Designing a minibinder against a bacterial DUF2237 domain-containing protein

A lone tryptophan stands out in the binding site of this bacterial DUF2237 domain-containing protein. It sits on a strand, near loops rich in phenylalanine and arginine. The binder has 63 residues and three helices. All structures here are models, and every change in binding is a prediction rather than a measurement.

Target: MDPRQERPERPERPERNVLGGELQPCGTDPMTGFHRDGSCRCGPEDIGLHAVCAVMTREFLDHQRAVGNDLETPRPEFGFPGLVPGDRWCVVALRWLQAHQAGAAAPVVLSCTSERALEFIPLEMLQQHRVDVPEDASSLEE

Starting binder: SIDKEDIKKLVIEMMDEGGEDYEREFIEKYPEENGLDPSSRDELIEKMREVFKEFVEEMKSEN

Structure prediction before any mutation:
Amino acid sequence: MDPRQERPERPERPERNVLGGELQPCGTDPMTGFHRDGSCRCGPEDIGLHAVCAVMTREFLDHQRAVGNDLETPRPEFGFPGLVPGDRWCVVALRWLQAHQAGAAAPVVLSCTSERALEFIPLEMLQQHRVDVPEDASSLEE
Amino acid sequence: SIDKEDIKKLVIEMMDEGGEDYEREFIEKYPEENGLDPSSRDELIEKMREVFKEFVEEMKSEN
Repeated sequence: MDPRQERPERPERPERNVLGGELQPCGTDPMTGFHRDGSCRCGPEDIGLHAVCAVMTREFLDHQRAVGNDLETPRPEFGFPGLVPGDRWCVVALRWLQAHQAGAAAPVVLSCTSERALEFIPLEMLQQHRVDVPEDASSLEE
Repeated sequence: SIDKEDIKKLVIEMMDEGGEDYEREFIEKYPEENGLDPSSRDELIEKMREVFKEFVEEMKSEN
């Protein structure tokens, strides 16, 4: 077996959230993230960019099911637990954008949302749906 | 060789709900399960990225 040196053990930089801070864990119950470690960090193998720490709503889940992304049914083969309203999940950035365009965007925890989400989603869109209100909530006014 | 249309649905589902372990396992096992040489893994990865790029384009055309 080849050693694991092909992936650096030391990241070139800490992954940042969309606010410019250190990316915070999204949630562990359910255990989320592409790496199933609770974080929306996006490794080079995460082609879907599971970057958006979203809070599941009935509206978002219903919309996603309607467009072919059933997030409610458990998929044990994927290690996917099935989601209910209130769960936090690292959502594929384009799927979140898809829901936003349909008026069904899920609330977003910005401190737990990877900066990689900005590759597809303008920050102002994410800010419209943020639910994490830090002490410096005035920064949302920029 | 690998036909992009044969993998498209599974790639999208795997992208939506799969994780690192499943993605690696899929790439490792697909050639064997389909009677292909293990060197086909590079072609598989390329086709998966093509599926993703097309998916991105489809999402943009819906705005």

Each mutant is built from and compared with the template, the best design so far. Mutations always refer to the binder.

E17Q/R24K/R49P/E62V ranks about level with the starting template. Binder residue 17, in the loop after helix 1, keeps its backbone hydrogen bond to target R36 and trades a salt bridge with target R75 for hydrogen bonds to that residue and the target's D70 backbone. On binder helix 2, K24 preserves the salt bridge to target E45, while P49 and V62 make no lasting contact. The mutations are dropped.

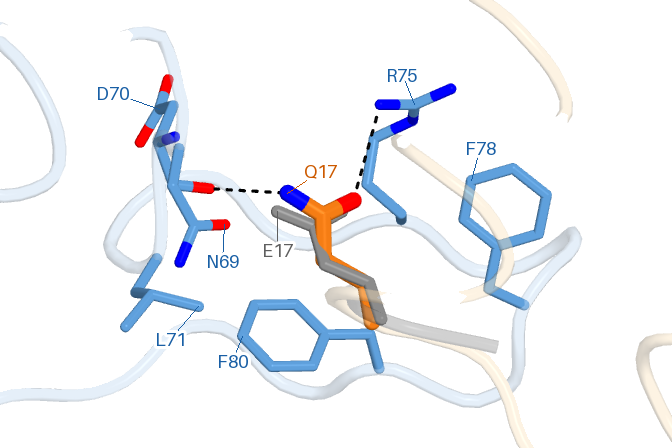
E17Q near target L71, R75, F78 and F80, with the old side chain gray, the new one orange and target residues blue. These views use one predicted model apiece and draw its polar contacts as dashes; some don't hold up in repeat predictions, and the text doesn't count them.

E17P/E20L/R49K ranks worse. It removes the acids that face target R75 and H35, and swaps a base on helix 3 that only grazes the target. The model cannot place this mutant reliably, so contacts offer no explanation, and the template stays.

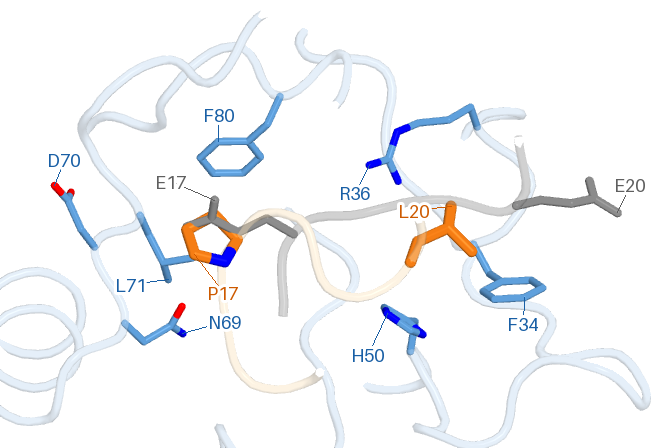
E17P and E20L with target F34, R36, H50, L71 and F80.

With E20L/F52Y, computed binding goes up. On helix 2, binder L20 keeps the backbone hydrogen bond to target F34 and loses the hydrogen bond to H35. It also rests against target E45, where the old glutamate put like charges together. On helix 3, binder Y52 adds a hydrogen bond to the target's I47 backbone. Either relief of repulsion or the new hydroxyl could account for the gain. This mutant becomes the template.

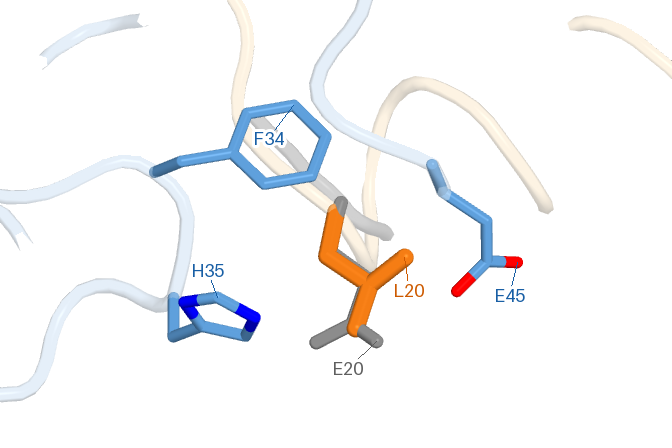
E20L beside target F34, H35 and E45.

M14V/D16G/F55M is a better predicted binder. Binder V14, on helix 1, meets target I47, whereas the methionine only brushed F78. Binder G16 gives up a salt bridge with target R95 but forms a backbone hydrogen bond to H50, and on helix 3 residue 55 moves from target R95 to L94. Binder E17 leaves target R75 and F78 and now lies against L71, F80 and W89, hydrogen bonding to the tryptophan. Glycine's flexibility may let the loop settle differently, though no mutation is tested alone. All three carry forward.

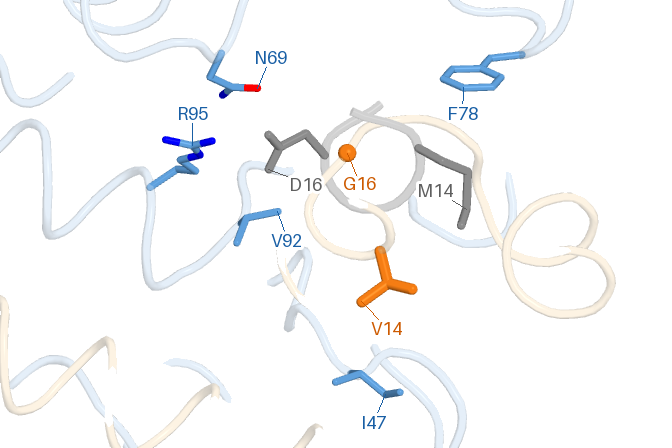
D16G and M14V with target I47, N69, F78, V92 and R95.

E17Y/Y52F ranks far worse. Binder Y17 lies against target R75, F78 and F80, away from L71 and W89, and binder G16 loses its bond to target H50. Binder F52 keeps hydrophobic contacts but cannot make the hydrogen bonds that the template's Y52 now forms with the backbone of target G48 and L94. Both losses plausibly matter, and the template is kept.

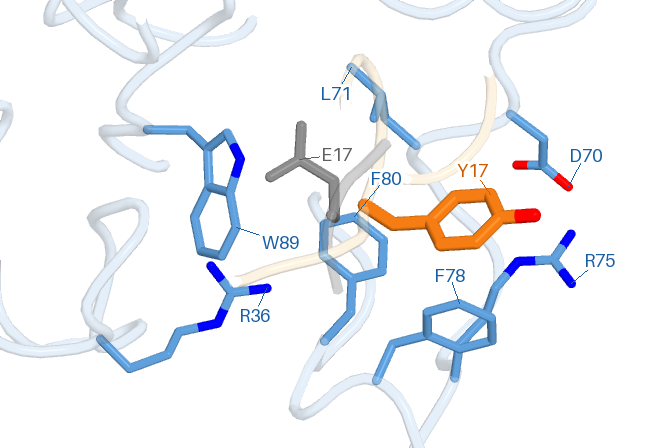
E17Y among target R75, F78, F80 and W89.

Computed binding goes down sharply with E17K/M48G/K53Y, which is discarded. Binder K17 also abandons target L71 and W89, bringing a positive charge beside R75, and the binder's G16 hydrogen bond disappears. Glycine at binder position 48 removes a contact with target I47 and may weaken helix 3. Binder Y53 touches target F120, as the lysine did.

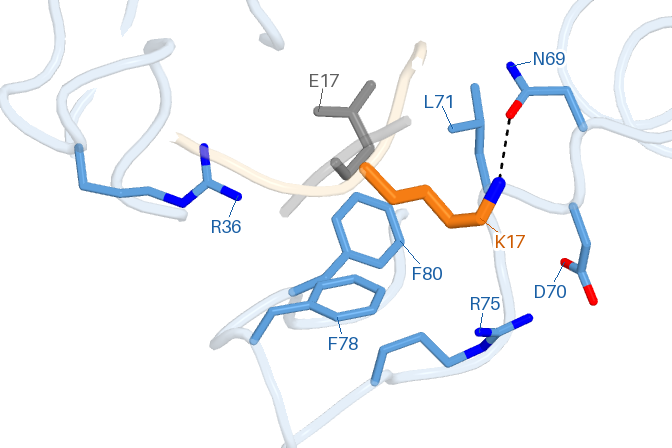
E17K near target L71, R75, F78 and F80.

E17R/Y52P is a much poorer predicted binder and is set aside. Binder R17 loses target L71 and W89 and approaches the like charge of R75. Binder P52 retains none of the tyrosine's hydrogen bonds and touches only target I47. A proline in the middle of helix 3 probably distorts it as well.

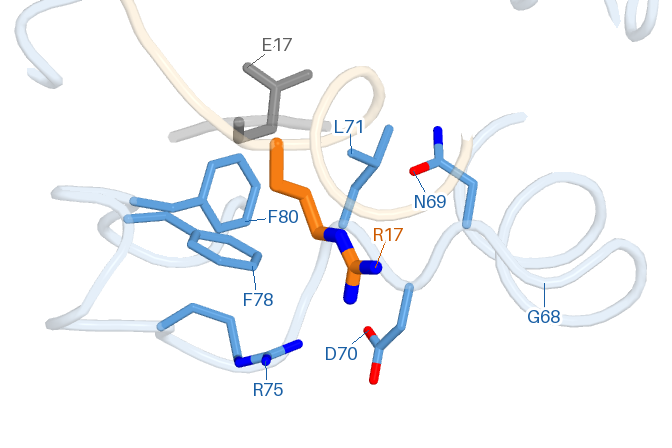
E17R near target L71, R75, F78 and F80.

E17P/G18L ranks far below the template, which stays. These neighboring loop mutations remove the glutamate that bonds to target W89 and add bulk where glycine only skims target R36 and F78. The loop may not tolerate both at once, but the placement is too uncertain to show why.

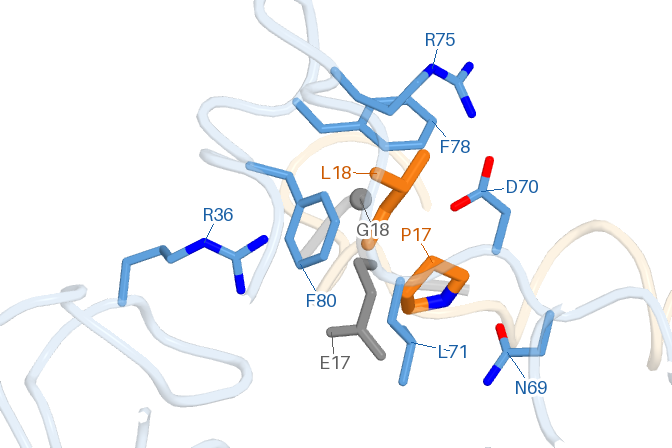
E17P and G18L laid onto the template's pose, with target R36, L71, R75, F78 and F80.

For E23R/M48A/Y52R/K53W, computed binding goes down steeply. Binder R23, on helix 2, exchanges contact with target F34 for a salt bridge to E45, but helix 3 loses much of its hold. Binder A48 no longer reaches target I47, and W53 misses F120. Binder R52 bonds to the target's I47 backbone yet leaves V92, L94 and F120. The lost hydrophobic contact likely outweighs the new charge pair, and nothing is carried forward.

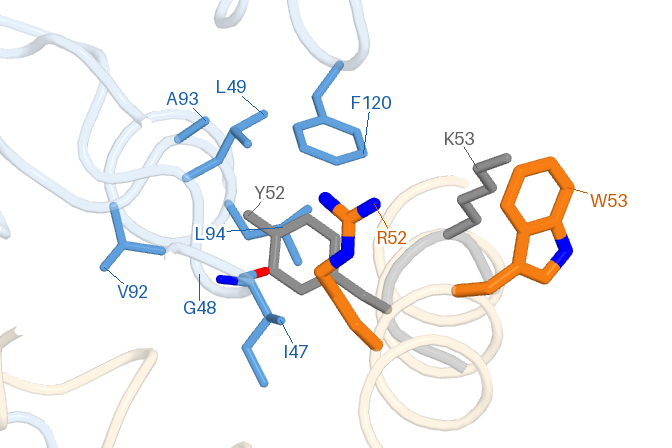
Y52R and K53W with target I47, G48, V92, L94 and F120.

V14H/E17Y/R24H also ranks far worse and is dropped. Binder H14 turns from target I47 to F78, and H24 makes a hydrogen bond to target E45 in place of a salt bridge. Binder Y17 again misses target L71 and W89, and the bond from binder G16 to target H50 goes with them. The recurrence suggests that a large residue at 17 unseats this loop.

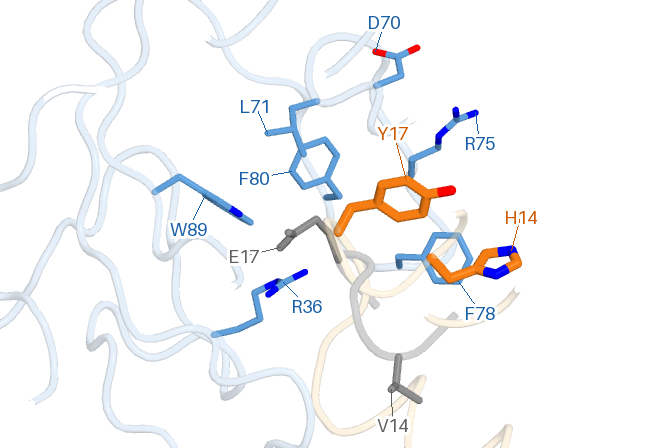
E17Y and V14H with target R36, L71, R75, F78 and W89.

E17K/G18D makes a far poorer predicted binder, leaving the template unchanged. It reverses the charge facing target W89 and replaces the adjacent loop glycine with an acid. No dependable complex emerges, so the contacts cannot say which mutation is responsible.

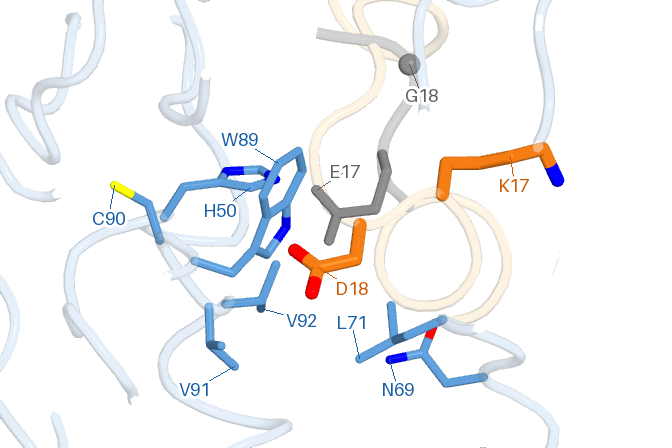
E17K and G18D with target H50, N69, L71, W89 and V92.

I2V/E17P/R49K/M59F ranks better and becomes the template. Binder P17 gives up the hydrogen bond to target W89 but keeps the backbone bond to R36, and its ring nestles among target L71, F78, F80 and W89. A compact, nonpolar residue seems to suit this aromatic cluster. On helix 3, binder F59 covers the same target residues as the methionine, L94, L97, Q98 and Q101, perhaps more fully. Binder K49 keeps the arginine's contacts with target P44 and I47, and V2 stays clear of the interface. Proline cannot take sole credit, and its earlier poor showings, without G16 or alongside L18, suggest that it depends on its neighbors.

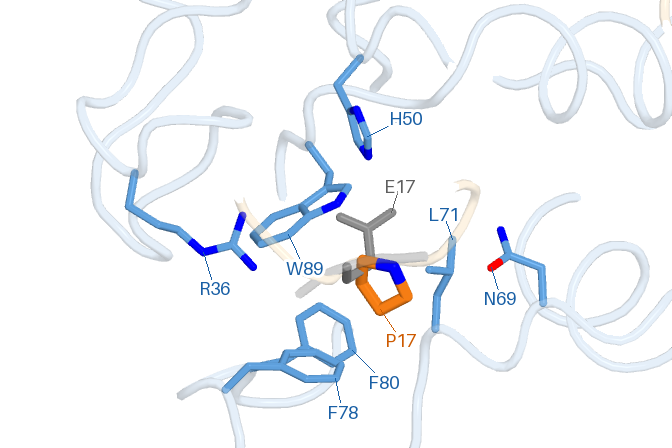
E17P among target R36, L71, F78, F80 and W89.

E13A/G18Y leaves computed binding essentially unchanged, so the template stands. Binder E13, on helix 1, had only a glancing contact with target R75 to lose. Binder Y18 lies against target R75, F78 and F80, but binder P17 loses F78, so the tyrosine may largely be trading one contact for another.

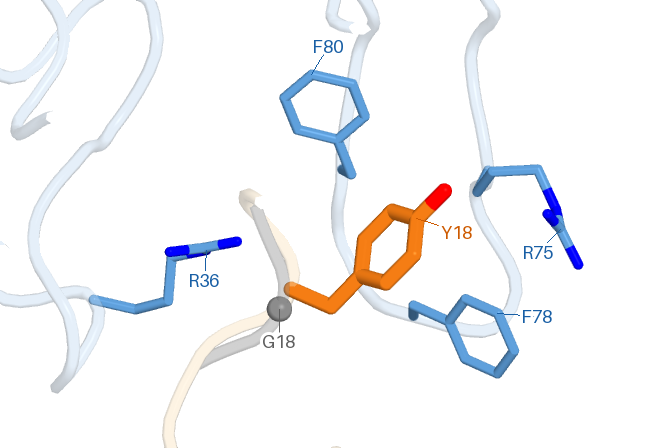
G18Y beside target R36, R75, F78 and F80.

D21E/E23T/K53R ranks worse and is not kept. On binder helix 2, E21 newly reaches target F78 and T23 stays against F34, while R53 on helix 3 still touches target F120. The losses lie elsewhere: binder G16 and P17 lose their backbone bonds to target H50 and R36, and P17 slips off L71. The helix 2 mutations may shift the loop just before them.

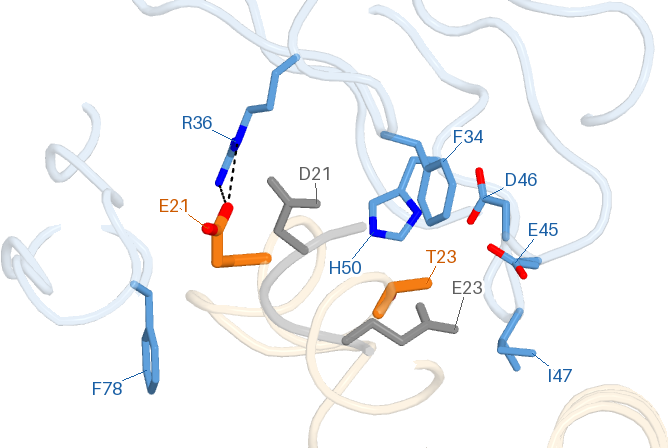
E23T and D21E with target F34, R36, E45, H50 and F78.

E5K/G18Y ranks about the same as the template, which is retained. Binder position 5, on helix 1, makes no stable target contact with either charge. Binder Y18 again meets target R75, F78 and F80 while P17 lets go of F78, supporting the idea of an even trade.

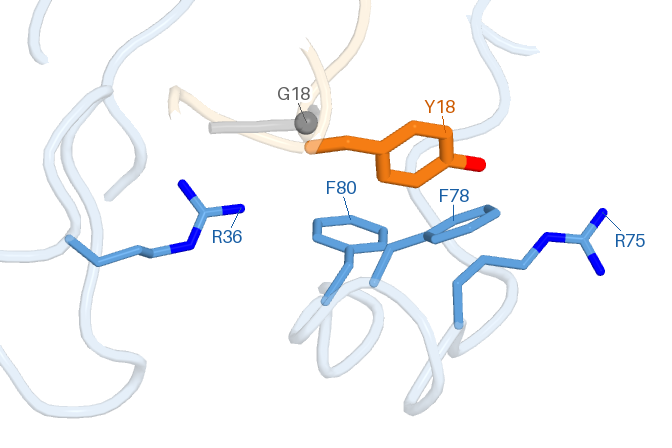
G18Y near target R75, F78 and F80.

With I12T/G18Y/R41K, computed binding goes down a long way, and the model gives no trustworthy placement. In the template, binder I12 on helix 1 scarcely meets target R95, and R41 on helix 3 forms a salt bridge with target E45. Since G18Y was tolerated twice, suspicion falls on a polar threonine weakening the binder's core, on the shorter base at 41, or on the combination. The mutant is dropped.

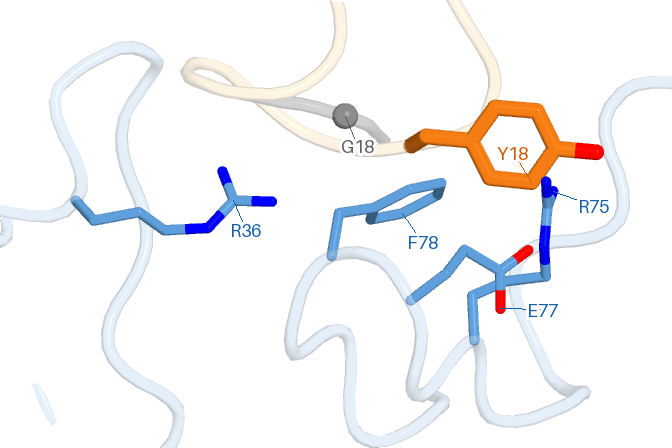
G18Y laid onto the template's pose, with target R36, R75, E77 and F78.

The best design overall is the I2V/E17P/R49K/M59F mutant, which inherits E20L/F52Y and M14V/D16G/F55M. It ranks far better than the start, and its interface is predicted with confidence.

Final binder: SVDKEDIKKLVIEVMGPGGLDYEREFIEKYPEENGLDPSSRDELIEKMKEVYKEMVEEFKSEN

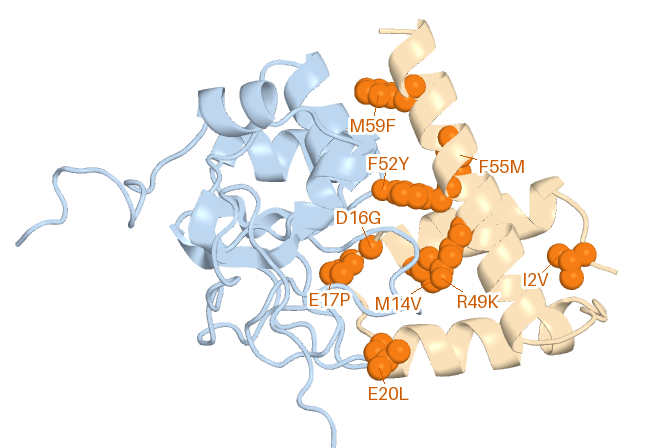
The final complex, with the target pale blue, the binder pale orange and side chains that differ from the start as orange spheres.

The predictions favor a compact binder loop, with G16 and P17 making backbone hydrogen bonds to target H50 and R36 and the proline set among target L71, F78, F80 and W89. On helix 3 they favor tyrosine at 52, which combines hydrophobic contact with bonds to the backbone of target G48 and L94, and nonpolar residues at 56 and 59 over target L94, with 56 also reaching F120. Target I47 is best covered by nonpolar side chains such as binder V14, I45 and M48. Around target E45, the favored arrangement is an uncharged leucine at binder position 20 and arginines at 24 and 41.

Once G16 is in place, the predictions argue against large or positive residues at binder position 17, against replacing Y52, and against shrinking M48. Tyrosine at 18 brings no net gain. Every mutant carries several mutations, so these are preferences inferred from combinations.